# Mutating a minibinder against a Corynebacterium thioesterase domain

The target was a thioesterase domain-containing protein from Corynebacterium, possibly represented here by a single domain.

Target sequence: MSTEDNTNTSAQVHTTRIPVRWSDFDRFNHLNNVSYIEVAQEARTAFAQDEFAARGLPIPAVFVRRTEVDYFRPILPDTTAVEIDTTVVQIGTTSFTTHQSIKDRNGTVCCTVDCVQIAVDLATSSPRAITKHELGVLTQVADSAVINEATSADDSAEASADD

Starting minibinder, 82 residues: SYIVFQIYEMLEVLIRYSPEHREEARRLLEKVQEAREKGEKLTEEEKREILELAEAAMEYYKNGDQDIYNIAKFLAELVRRL

Backbone model:
């Protein structure tokens, strides 16, 4: 058997389970659309804790610049937790974009969340360059296979030639 | 495309953080920027040169700065997807 290399170093995906509560379901017995965003945020928090704090690095302070959500399937009330995969799909000078897949108990991707985050200096609340150590972490969990699906920073001149 | 943009960004990172590879990374970054400005795909030779740079950086840093190793590995993966 060749190697776990693809899963550990180049296409590594952070996976976590986030509980959902009865109050997260709407009157149609579907998870509230806003709750998908909330659990995605919880998963990004877990990602930061596992990938930065576990390596002895401070968790970067970030400002969320953009969240894009695609809803494919409802999550149904027999669901007590969702499984969320997080990967990095774009890295700029001050920003990075995570792509998250929210999966039901059967492993079906029910929703995806792309989130553009800006690294900030907490003292000044100003954007700052992503540090070398932060780049090391972000590139470890980056998956080039999904980069074409990421929403890049919209103000980049490199918008969206899908070639 | 997004992949070519990411290649550009990772070459800038190598210029910034890897003195050993800075001159080659700068040369290749200029080629990538030229292709981007013209709306052209990278040539097979350009892809090969960028991959060789990334692999050289991976070898140089495999027992050294693991952040730069990871950056170089991601650059190689981007080129292979292109």
């Amino acid at each position: 058997m060749s190697t776990e290399d693809n899963t550990n170093t180049s296409a590594q995906v952070h996976t976590t389970r986030i509980p959902v509560r009865w109050s997260d379901f709407d009157r149609f017995n579907h998870l509230n659309n806003v709750s998908y965003i909330e659990v995605a945020q919880e998963a990004r928090t877990a990602f930061a804790q596992d990938e930065f704090a576990a390596r002895g690095l401070p968790i970067p302070a970030v400002f969320v610049r953009r969240t894009e959500v695609d809803y494919f399937r409802p999550i149904l009330p027999d669901t007590t937790a969702v499984e969320i995969d997080t990967t990095v799909v774009q890295i700029g000078t001050t920003s990075f974009t995570t792509h998250q897949s929210i999966k039901d108990r059967n492993g079906t991707v029910c929703c995806t969340v792309d989130c553009v985050q800006i690294a900030v200096d907490l003292a000044t609340s100003s954007p700052r360059a992503i540090t070398k150590h932060e780049l090391g972490v972000l590139t470890q969990v980056a998956d080039s296979a999904v980069i074409n699906e990421a929403t890049s920073a919209d103000d980049s001149a490199e918008a969206s030639a899908d070639d | 495309s997004y992949i070519v943009f990411q290649i550009y960004e990772m070459l800038e990172v190598l210029i910034r953080y890897s003195p050993e590879h800075r001159e080659e990374a700068r040369r290749l970054l200029e080629k990538v920027q030229e292709a981007r400005e013209k709306g052209e795909k990278l040539t097979e030779e350009e892809k090969r040169e960028i991959l060789e740079l990334a692999e050289a950086a991976m070898e140089y840093y495999k027992n050294g700065d693991q952040d730069i190793y990871n950056i170089a590995k991601f650059l190689a993966e981007l080129v292979r997807r292109l």

The target site comprised a strand carrying Val89 to Ile91, the loop after it, and helices running from Lys132 to Gln140 and Ser144 to Thr151. The binder faced it mainly with helices 1 and 4. All structures and binding outcomes were computed, and none was checked by experiment. Each trial was compared with the parent sequence, the best design up to that point.

## Trial 1: p.Gln6Asn

Binder Gln6, in helix 1, lay against target Gln90 and hydrogen-bonded to the Ile91 backbone. With asparagine, the modelled interface improved, and the mutation was kept. Asn6 bonded to the backbones of both Val89 and Ile91, suggesting that the shorter amide fitted the strand edge better. Binder Tyr2 also gained contacts with target Val89 and Gln90, as did binder Asn70 with target Gln140.

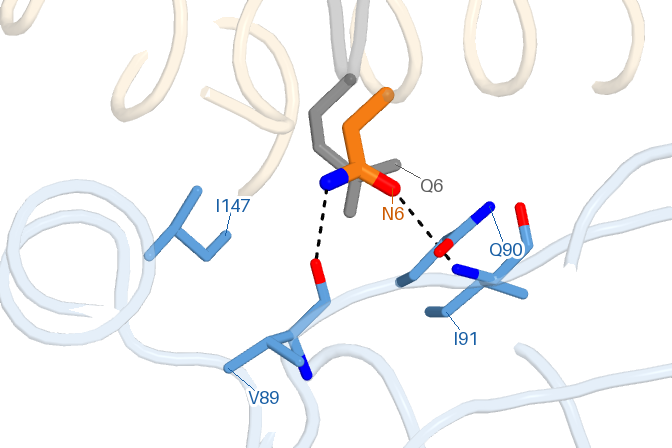
The p.Gln6Asn site, with the old side chain in gray, the new in orange, and target Val89, Gln90 and Ile91 in blue. Each close-up shows one of several predicted models, with close polar atoms joined by dashes; only those that persist from model to model count as bonds in the text.

## Trial 2: p.Met10Leu

Met10, in binder helix 1, rested on target Ile91. The leucine variant was a far poorer predicted binder, with no reliable placement on the target. Branched leucine may have lacked methionine's reach and flexibility.

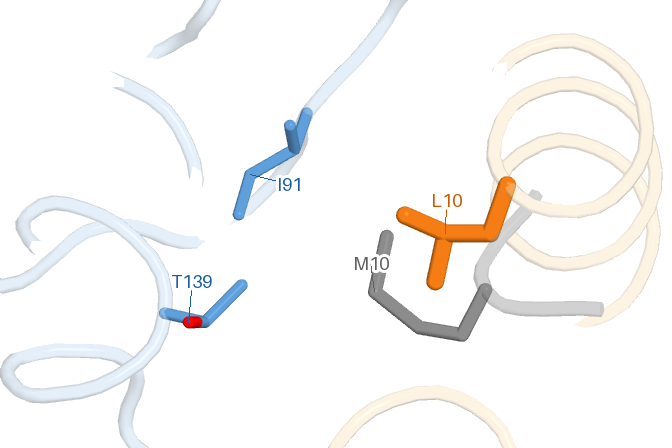
The p.Met10Leu mutation beside target Ile91 and Thr139.

## Trial 3: p.Ile71Thr

From helix 4, binder Ile71 made a hydrophobic contact with target Leu135. Threonine brought a large predicted loss and left the binding mode uncertain. A smaller, more polar side chain probably covered the leucine poorly.

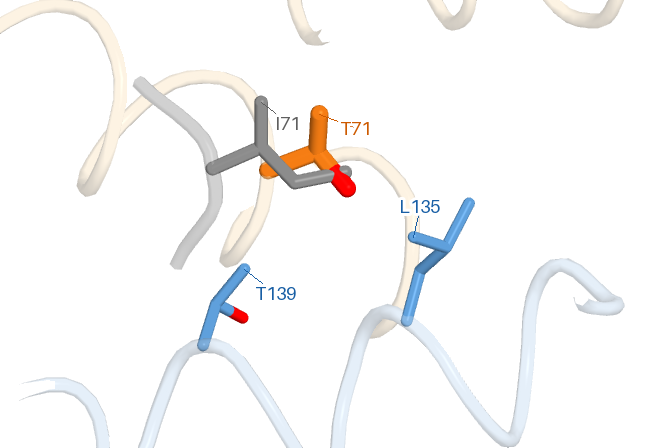
The p.Ile71Thr mutation near target Leu135 and Thr139.

## Trial 4: p.Asn6Lys + p.Asp65Pro + p.Asp67Glu

Binder Asn6 bonded to the target strand. Asp65, in a binder loop, and Asp67, in helix 4, both formed salt bridges with target Lys132, and Asp67 also bonded to His133. The variant scored far below the parent sequence, without a dependable docked structure. Losing the amide or disturbing either acid could have been responsible.

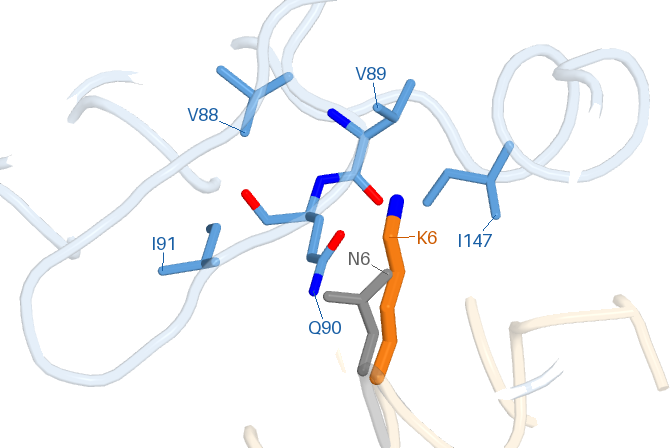
The p.Asn6Lys mutation, overlaid on the earlier design's pose, with target Val89 to Ile91.

## Trial 5: p.Lys73Leu

Lys73, in binder helix 4, only grazed target Thr7 and Ser10. The modelled interface deteriorated sharply with leucine, and no credible complex emerged. Such faint contacts did not explain the result.

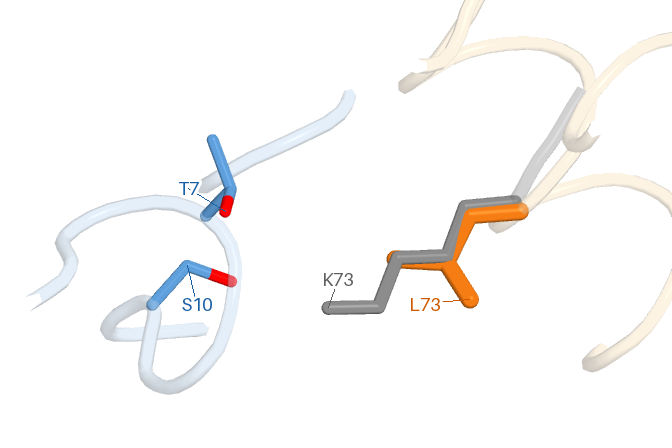
The p.Lys73Leu mutation, overlaid on the earlier design's pose, near target Thr7 and Ser10.

## Trial 6: p.Asp65Glu

Binder Asp65 paired with target Lys132 from its loop. Glutamate produced a large predicted loss, with no trustworthy pose. Because the charge was unchanged, side-chain length or the loop's shape probably mattered.

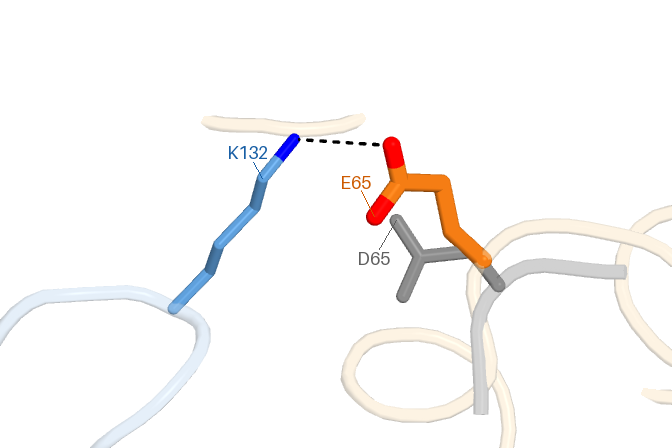
The p.Asp65Glu mutation beside target Lys132.

## Trial 7: p.Asn6Arg

Binder Asn6 held the backbones of target Val89 and Ile91. The arginine variant scored far below the parent sequence and could not be placed with confidence. Like lysine, arginine was long and positive, and presumably could not reproduce the short amide's bonds.

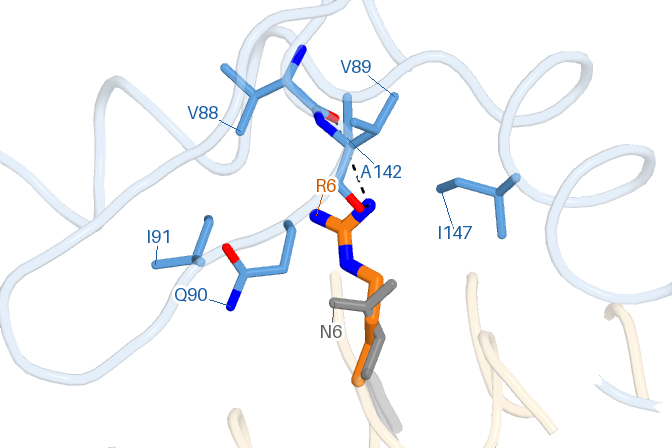
The p.Asn6Arg mutation near target Val89, Gln90 and Ile91.

## Trial 8: p.Asp65Leu + p.Ile71Gln + p.Phe74Tyr

Binder Asp65 paired with target Lys132, and Ile71 touched Leu135. Binder Phe74, in helix 4, nestled against target Thr139, Ala142 and Ile147. The combination was a much poorer predicted binder, with an unresolved binding mode. It removed a charge and added polarity at two hydrophobic contacts, any of which might have hurt.

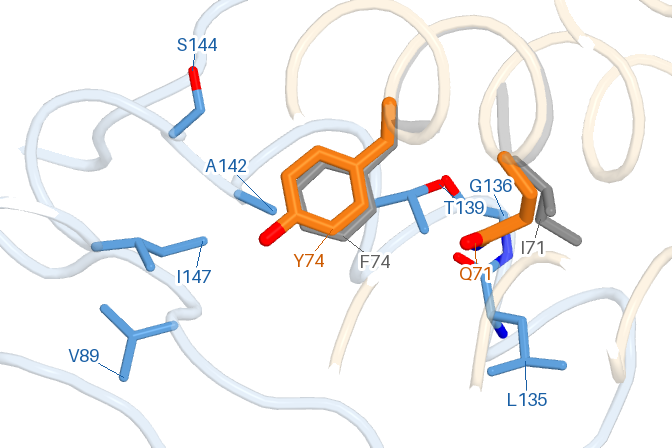
The p.Phe74Tyr and p.Ile71Gln mutations, overlaid on the earlier design's pose, near target Leu135, Thr139, Ala142 and Ile147.

## Trial 9: p.Asp67Asn

Binder Asp67 lay against target Lys132, His133 and Gly136, with a salt bridge to the first and a hydrogen bond to the second. Asparagine caused a steep predicted loss, leaving no reliable pose. It had nearly the same shape but no charge, which pointed to the carboxylate as the important feature.

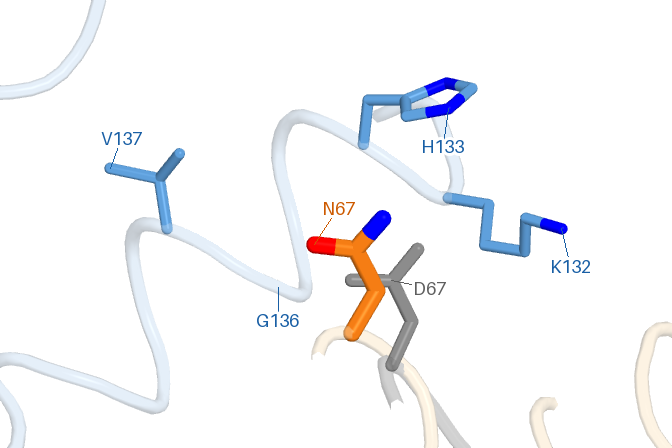
The p.Asp67Asn mutation beside target Lys132, His133 and Gly136.

## Trial 10: p.Tyr2Ser + p.Arg16Tyr + p.Glu77Gln

In binder helix 1, Tyr2 covered target Val89 and Gln90, and Arg16 brushed Thr93. Glu77, in helix 4, hydrogen-bonded to target Gln12. The modelled interface deteriorated greatly, and docking became uncertain. Serine may have been too small to cover the strand, although its effect was not isolated.

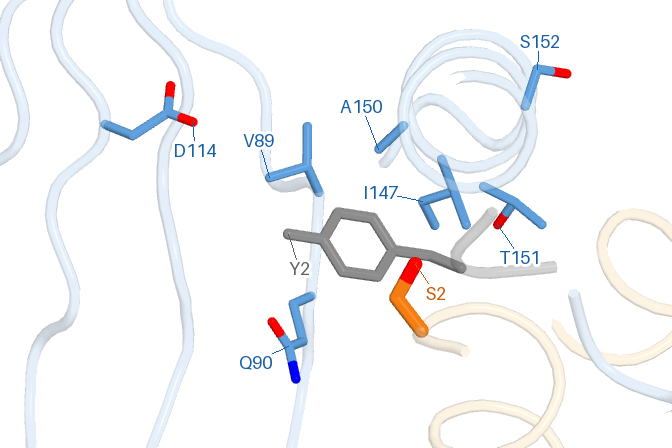
The p.Tyr2Ser mutation near target Val89, Gln90 and Ile147.

## Trial 11: p.Asp67Phe

Binder Asp67 engaged target Lys132 and His133 through its carboxylate. With phenylalanine, the design scored far below the parent sequence and had no convincing placement. The ring could supply neither the salt bridge nor the hydrogen bond, a likely cause.

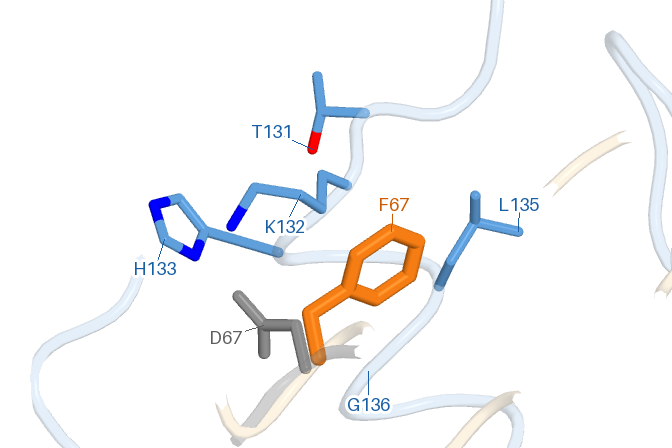
The p.Asp67Phe mutation, overlaid on the earlier design's pose, near target Lys132, His133 and Gly136.

## Trial 12: p.Lys38Arg

Lys38, in binder helix 2, had no persistent contact with the target. Arginine gave a predicted gain and joined Asn6 in the parent sequence. It made no lasting contact either, although binder Tyr2 now reached target Ala150. The contacts offered no direct explanation.

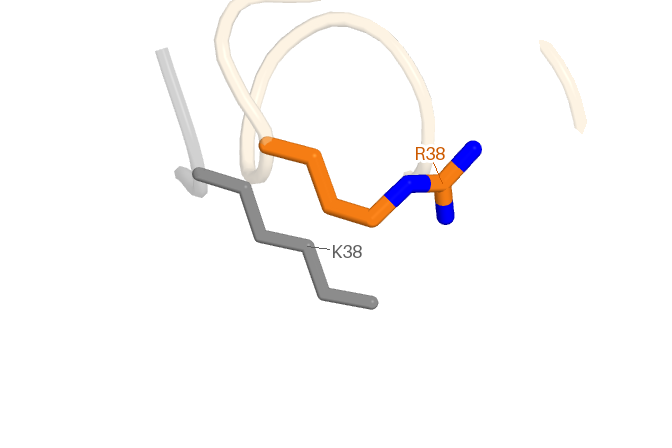
The p.Lys38Arg mutation, with no target residue close enough to draw.

## Trial 13: p.Phe74Trp + p.Glu77Thr + p.Leu78Val

Along binder helix 4, Phe74 met target Thr139, Ala142 and Ile147, Glu77 skimmed Ser144, and Leu78 touched Ile147. The variant was a far poorer predicted binder. Trp74 contacted target Ile91 and Thr139, while Thr77 and Val78 made no consistent contact. Binder Ile3 lost target Asn148, and binder Arg81 lost Ser144 and Ala145. Together, the larger ring and shorter neighbours apparently loosened the hold on that target helix.

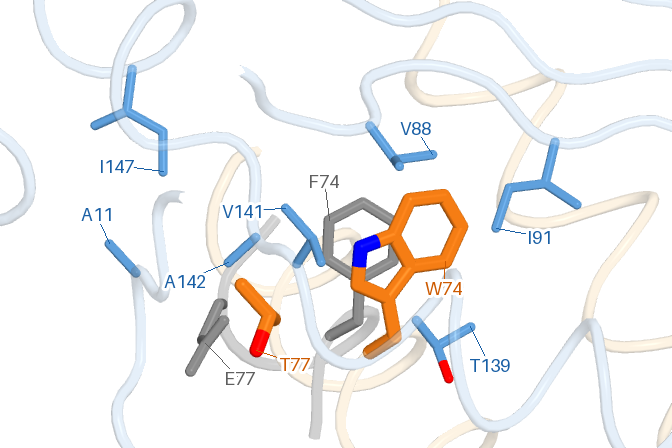
The p.Phe74Trp and p.Glu77Thr mutations near target Ile91, Thr139, Ala142 and Ile147.

## Trial 14: p.Val13Met

Val13, in binder helix 1, sat against target Leu135. Methionine led to a large predicted loss. It still touched Leu135, but binder Tyr2 lost target Ala150. The longer side chain may have nudged the helix, though the contacts changed too little to be sure.

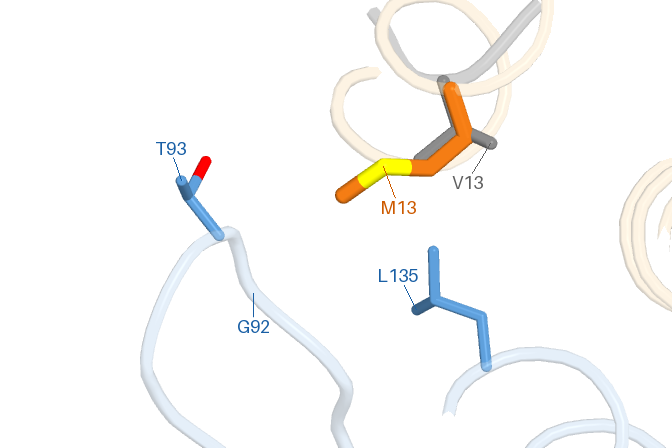
The p.Val13Met mutation near target Gly92, Thr93 and Leu135.

## Trial 15: p.Tyr2Arg + p.Phe5Lys + p.Ile68Leu

In binder helix 1, Tyr2 touched target Val89, Gln90 and Ala150, and Phe5 lay on Gln90 and Gly92. Ile68, in helix 4, leaned on target Lys132. The modelled interface improved, and all three mutations were carried forward. Arg2 kept Val89 and Gln90, exchanged Ala150 for Ile147, and added a hydrogen bond to Gln90 and a salt bridge with target Asp114. Lys5 only brushed Gln90, and Leu68 still met Lys132. The new charge pair was a plausible source of the gain, but no variant isolated it.

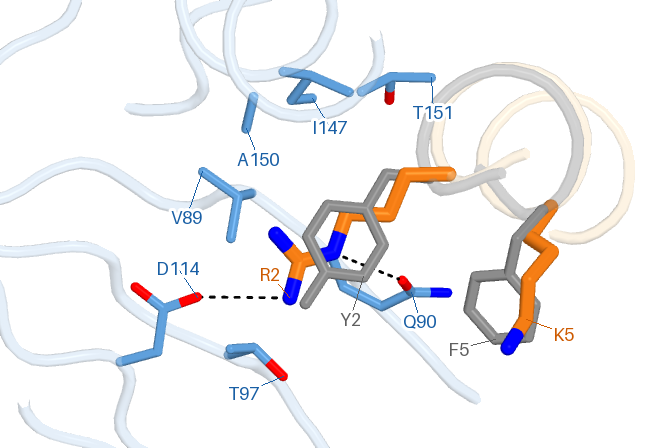
The p.Tyr2Arg and p.Phe5Lys mutations near target Val89, Gln90, Asp114 and Ile147.

## Trial 16: p.Asp67Phe

In the updated parent sequence, binder Asp67 still bonded to target Lys132 and His133. Phenylalanine again scored far below it. This time the ring settled against Lys132, Leu135 and Gly136, without either polar bond. Binder Leu68, Asn70 and Ile71 also lost their respective contacts with target Lys132, the Gly136 backbone and Leu135, suggesting that the ring displaced its neighbours.

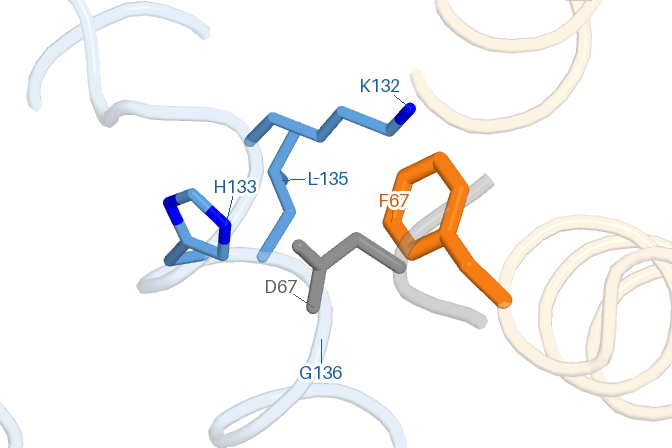
The p.Asp67Phe mutation beside target Lys132, His133, Leu135 and Gly136.

## What the target wanted from a binder

The best design came from trial 15 and carried p.Tyr2Arg + p.Phe5Lys + p.Gln6Asn + p.Lys38Arg + p.Ile68Leu. It was a far better predicted binder than the starting design, with a confidently modelled interface.

Final sequence: SRIVKNIYEMLEVLIRYSPEHREEARRLLEKVQEARERGEKLTEEEKREILELAEAAMEYYKNGDQDLYNIAKFLAELVRRL

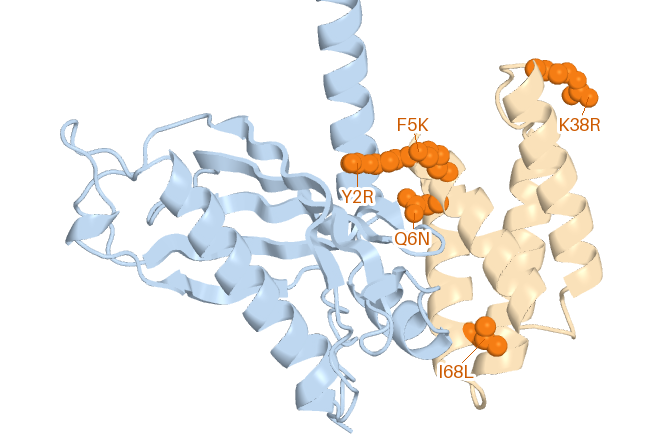
The final complex, with the target in pale blue, the binder in pale orange, and side chains that differ from the start as orange spheres.

Along the target strand, the predictions favored a short amide at binder position 6, bonding to the Val89 and Ile91 backbones, and methionine at 10 against Ile91. Arginine at 2 reached target Asp114, though it succeeded only as part of a combination. Around target Lys132 and His133, they favored aspartates at binder positions 65 and 67. Binder Val13 and Ile71 supplied hydrophobic cover for target Leu135, and binder Phe74, changed only in combinations, fitted against Thr139, Ala142 and Ile147.

The predictions argued against long positive side chains at binder position 6, loss of charge at 67, polar residues at 71 and, for unclear reasons, leucine at 73. Even conservative mutations at 10, 13 and 65 brought large predicted losses, suggesting that this site required the right length and shape as well as the right chemistry.